Student: The target is a GIY-YIG domain-containing protein, with this sequence: METYSVYIITNKPKGVLYIGVTKDLKRRIRQHKNKVHPTTFSARYNLNILVYFENHEEKESALLREKRIKKWNRDWKVELIEKTNPNWEDLISEIK

The starting binder is a nanobody: EVQLVESGGGLVQAGGSLRLSCVASGINVDRRVLAWYRQPPGNERDWVATIVGSIIEYADSVKGRFTVSRDNAKNTLYLQMNSLEPEDTATYYCWDFRNAIWGQGTLVTVSS

How does it sit?

Tutor: All structures and outcomes here are computed predictions, not measurements. Numbering runs sequentially along each chain, without an antibody scheme. The binder's CDR3 lies along the target strand from Y52 to H56, and CDR2 meets the target's W72, W76, E79 and L80. CDR1 reaches the target's Y52 and K83, while framework residues add contacts alongside.

Student: What does the first candidate, G53N in CDR2, do?

Tutor: It ranks lower. Glycine only grazes the target's E79 and K83, whereas asparagine rests against K83 and hydrogen-bonds to it. The added contact doesn't explain the drop.

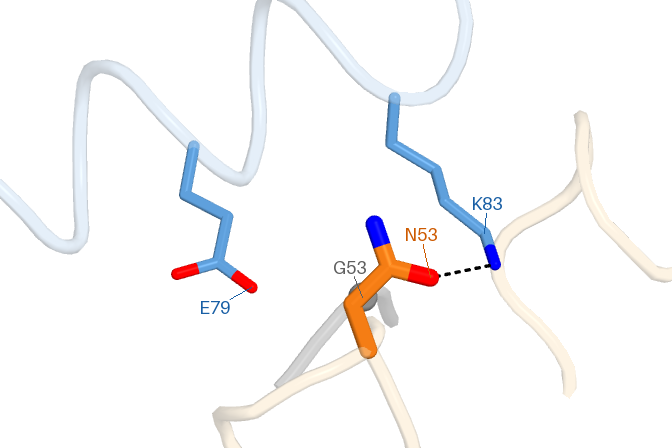
G53N beside target E79 and K83, with the old side chain gray, the new one orange and target residues blue. Only one of the repeated predictions is pictured each time, with dashes for its possible hydrogen bonds; the description keeps to bonds found in a majority of the models.

Student: And I55L, in the same loop?

Tutor: That ranks far lower. Isoleucine nestles against the target's W72, W76 and E79, and leucine keeps these while adding L80. Both are hydrophobic but branch differently, so shape may matter, though no lost contact accounts for the fall.

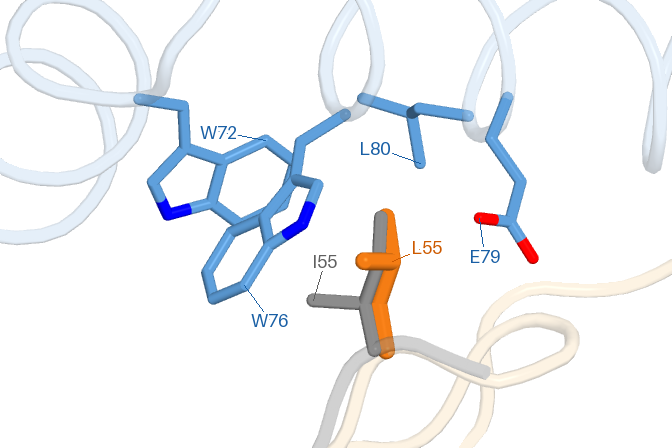
I55L with target W72, W76, E79 and L80.

Student: What about I56T in CDR2 with F97D in CDR3?

Tutor: The pair ranks far lower, and the binder has no reliable placement. Its I56 had no lasting contact, but F97 lay against the target's E54 and H56 and bonded through its backbone to N55. A carboxylate near E54 could be repelled, although neither mutation can be blamed alone.

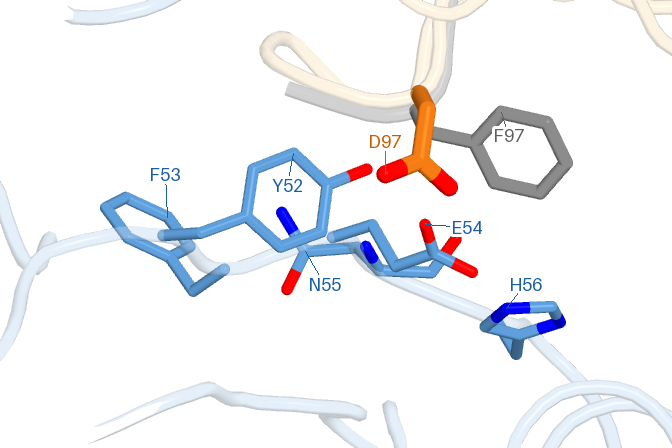
F97D, laid onto the earlier design's pose, with target Y52 through H56.

Student: How does A100S in CDR3 fare?

Tutor: Its rank is about the same. Alanine touches the target's N55 and serine hydrogen-bonds to it, but the binder's F97 loses a backbone bond to that residue. The changes may cancel, and the starting design stays.

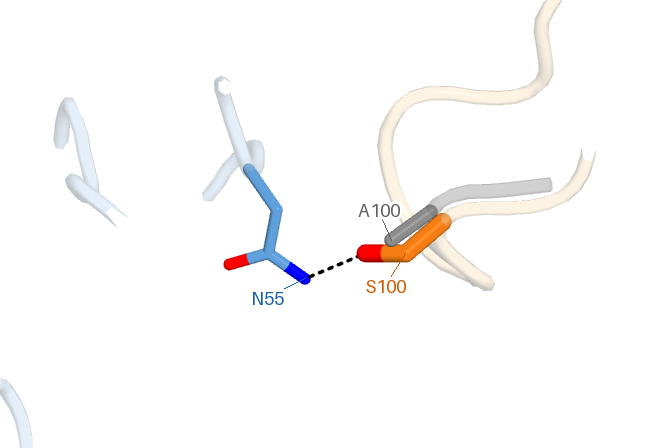
A100S beside target N55.

Student: And V33P in CDR1?

Tutor: It ranks higher and becomes the working design. Proline sits against the target's Y52 as valine did, and the binder's W95 now also leans on target N55. Proline restricts the backbone, which might help position the loop.

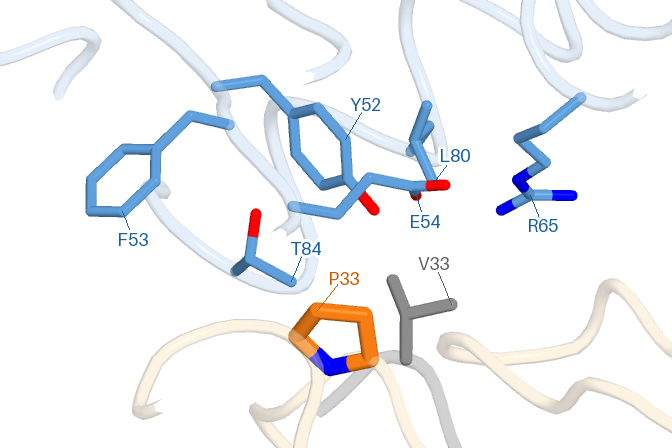
V33P with target Y52, E54, R65, L80 and T84.

Student: What happens with R32S in CDR1 plus F97Y in CDR3?

Tutor: This candidate ranks higher, so both carry forward. Arginine only brushed the target's T84, and serine has no stable contact, while the binder's P33 now reaches T84. Tyrosine preserves phenylalanine's contacts with target E54, N55 and H56, adding a hydroxyl that may suit those polar surroundings. Which mutation helps is unresolved.

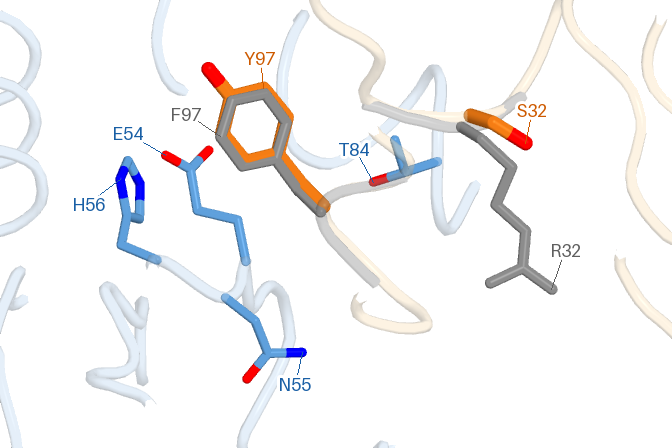
F97Y and R32S with target E54, N55, H56 and T84.

Student: Suppose G53N and I55L now go in together.

Tutor: The ranking hardly moves, and neither is kept. Asparagine lies against the target's K83, and leucine trades target W76 for L80. Some contacts disappear, including the binder's S54 backbone bond to target E79. Each mutation ranked lower alone in the starting design, so their effects seem to depend on context, in a way the contacts don't explain.

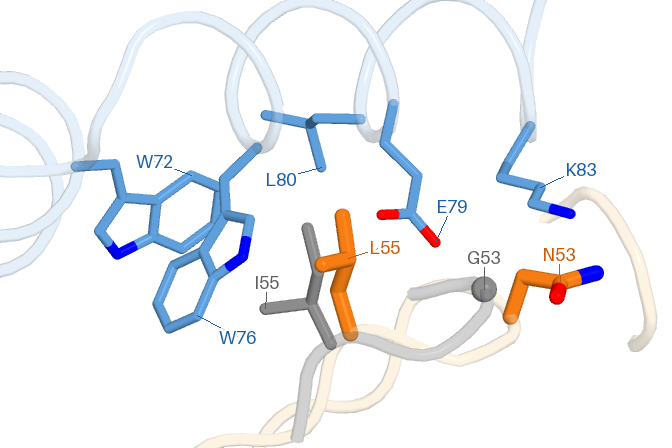
I55L and G53N with target W72, W76, E79, L80 and K83.

Student: What about V52S in CDR2 with Y97L in CDR3?

Tutor: They rank level with the working design, which stands. Serine exchanges valine's hydrophobic contact with target L80 for a hydrogen bond to R65. Leucine loses target H56 but keeps E54 and the backbone bonds to N55. Elsewhere, the binder's R98 gives up its salt bridge to target E94 and bonds to T84. At least in this pairing, position 97 needs no ring.

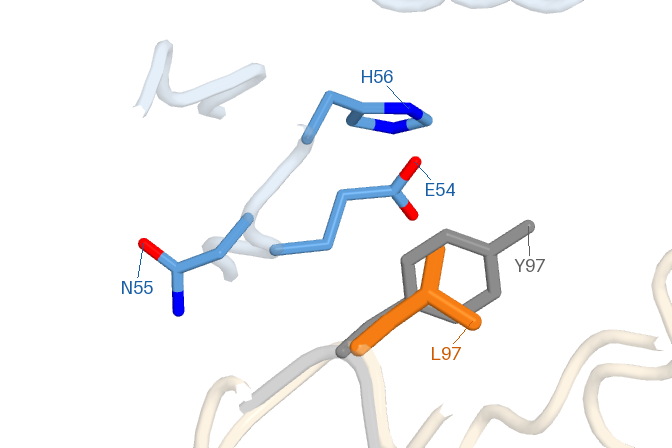
Y97L with target E54, N55 and H56.

Student: And P33T, back in CDR1?

Tutor: Threonine ranks higher and joins the working design. Proline rested on the target's Y52 and T84, while threonine hydrogen-bonds to Y52. The binder also gains a salt bridge from D30 to target K83, a hydrogen bond from Y37 to target S61, and contact between its own E57 and target R68. A compact side chain with a hydroxyl plausibly suits the neighboring tyrosine, though those other contacts may contribute.

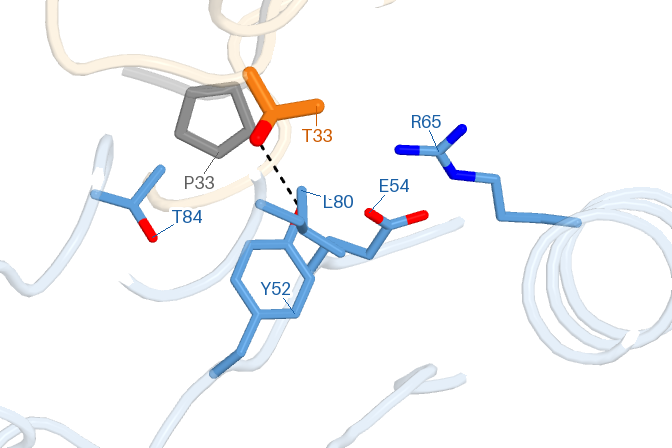
P33T with target Y52, E54, R65, L80 and T84.

Student: Does R98K in CDR3 change anything?

Tutor: The rank is essentially unchanged, so arginine stays. Lysine loses the side-chain hydrogen bond to the target's F53 backbone, yet retains contact with F53, the backbone bond to N55 and the salt bridge to E94. A long, positive side chain of either kind appears to serve.

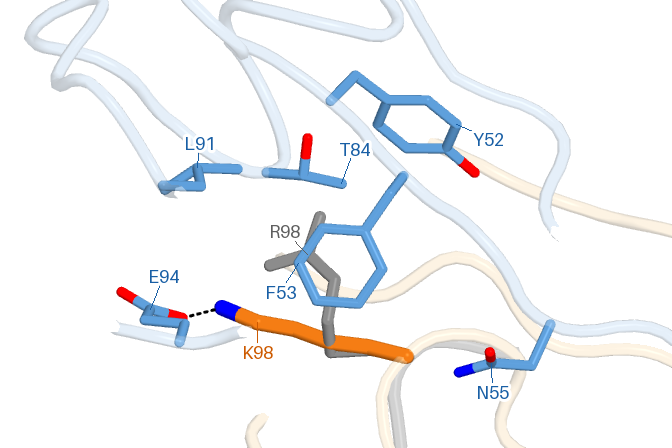
R98K with target F53, N55 and E94.

Student: What of D30N in CDR1?

Tutor: It ranks about the same and isn't adopted. Aspartate's salt bridge to the target's K83 fades to a glancing touch with neutral asparagine, and the binder's E57 no longer rests on target R68. That suggests neither contact drove threonine's gain.

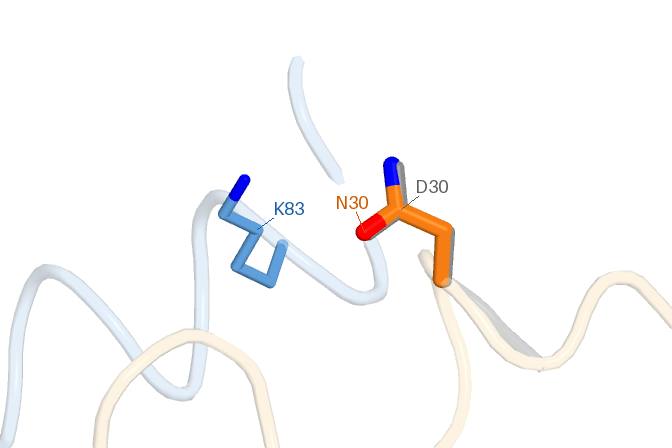
D30N beside target K83.

Student: And S54N in CDR2?

Tutor: There is no real shift in rank, and serine remains. Both residues hydrogen-bond to the target's E79 through backbone and side chain, so either small donor seems adequate for that carboxylate.

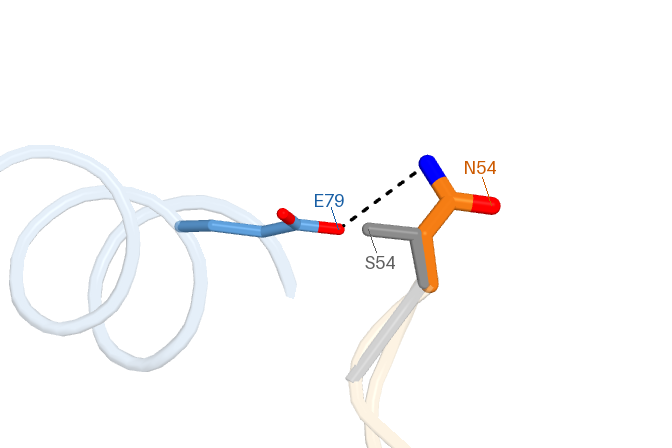
S54N beside target E79.

Student: How about S54G with I55F, both in CDR2?

Tutor: Together they rank far lower. Glycine loses serine's hydrogen bonds to the target's E79, and phenylalanine touches W76 and E79 but misses W72. The binder's E57 also loses its hydrogen bond to target W72. Missing bonds, a bulky ring or both could unsettle the loop.

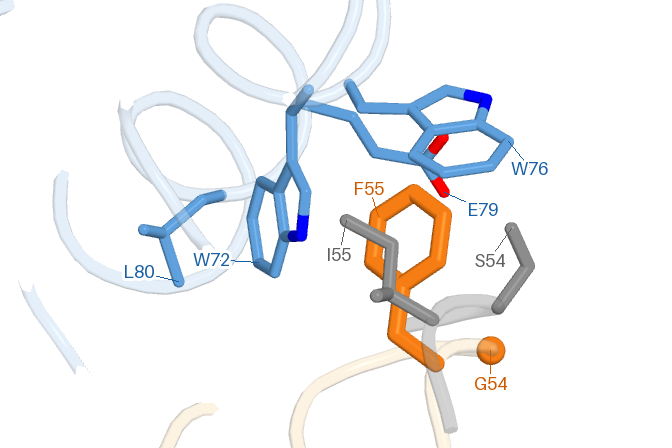
I55F and S54G with target W72, W76, E79 and L80.

Student: What does R31Q in CDR1 do?

Tutor: It leaves the rank roughly where it was and isn't retained. Arginine hydrogen-bonds to the target's K83 backbone but sits near that lysine's positive charge. Glutamine just skims K83 and T84, so losing the bond and relieving repulsion may balance.

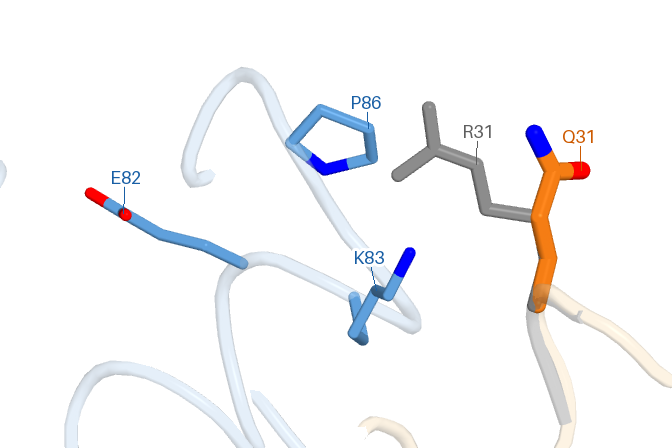
R31Q with target E82, K83 and P86.

Student: And I55K in CDR2?

Tutor: Lysine ranks lower. It keeps isoleucine's contacts with the target's W72 and W76 but loses E79, forming no salt bridge despite the opposite charge. A flexible, charged chain may fit this aromatic patch less well.

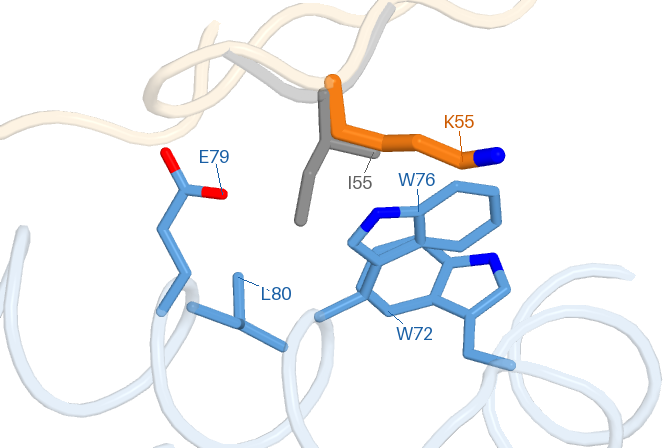
I55K with target W72, W76, E79 and L80.

Student: What about T33M in CDR1?

Tutor: The candidate ranks far lower. Threonine's hydrogen bond to the target's Y52 disappears, and methionine reaches toward E54 and R65 instead. The binder's Y37 loses its bond to target S61, and its W95 loses contact with target E57. Valine and proline also lack a hydroxyl yet stay against Y52, so methionine's length may be the trouble.

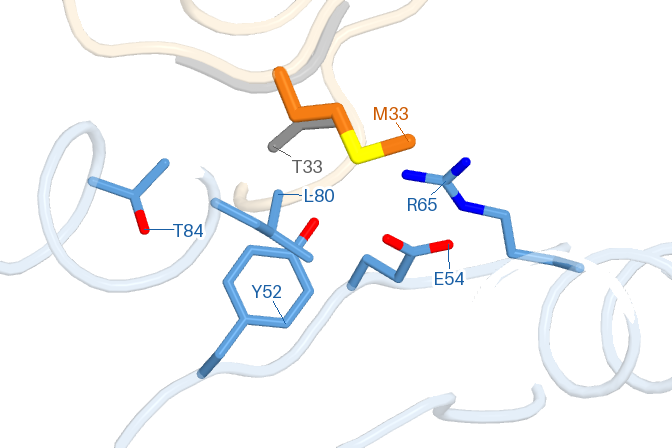
T33M with target Y52, E54, R65, L80 and T84.

Student: Which design is best overall?

Tutor: The working design carrying R32S, V33T and F97Y ranks far higher than the start and has a confidently predicted interface. Its sequence is: EVQLVESGGGLVQAGGSLRLSCVASGINVDRSTLAWYRQPPGNERDWVATIVGSIIEYADSVKGRFTVSRDNAKNTLYLQMNSLEPEDTATYYCWDYRNAIWGQGTLVTVSS

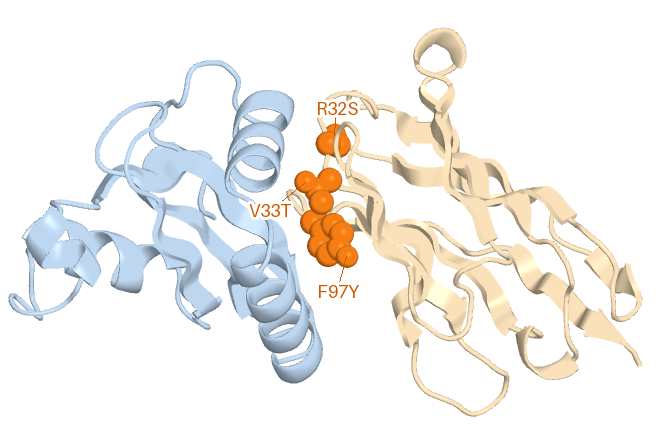
The final complex, with the target pale blue, the binder pale orange and side chains differing from the start as orange spheres.

Student: So what does this target want from a binder?

Tutor: The predictions favor a compact residue at binder position 33, with threonine ranking highest beside target Y52. In CDR2 they favor isoleucine at 55 against the target's tryptophans, with a small hydrogen-bond donor at 54 facing E79. In CDR3 they favor backbone pairing with target N55, an aromatic or hydrophobic residue at 97, and a long positive residue at 98 near target E94.

The binder's W95, W102, W47 and E57 also carry the modelled interface, but no candidate varies them. Its positions 30, 31 and 100 tolerate the substitutions tried.

The predictions argue against methionine at 33 and lysine at 55, while leucine at 55 and asparagine at 53 are risky depending on context. The pairs I56T with F97D and S54G with I55F are also ones to avoid. An extra contact alone is no reason to expect stronger binding.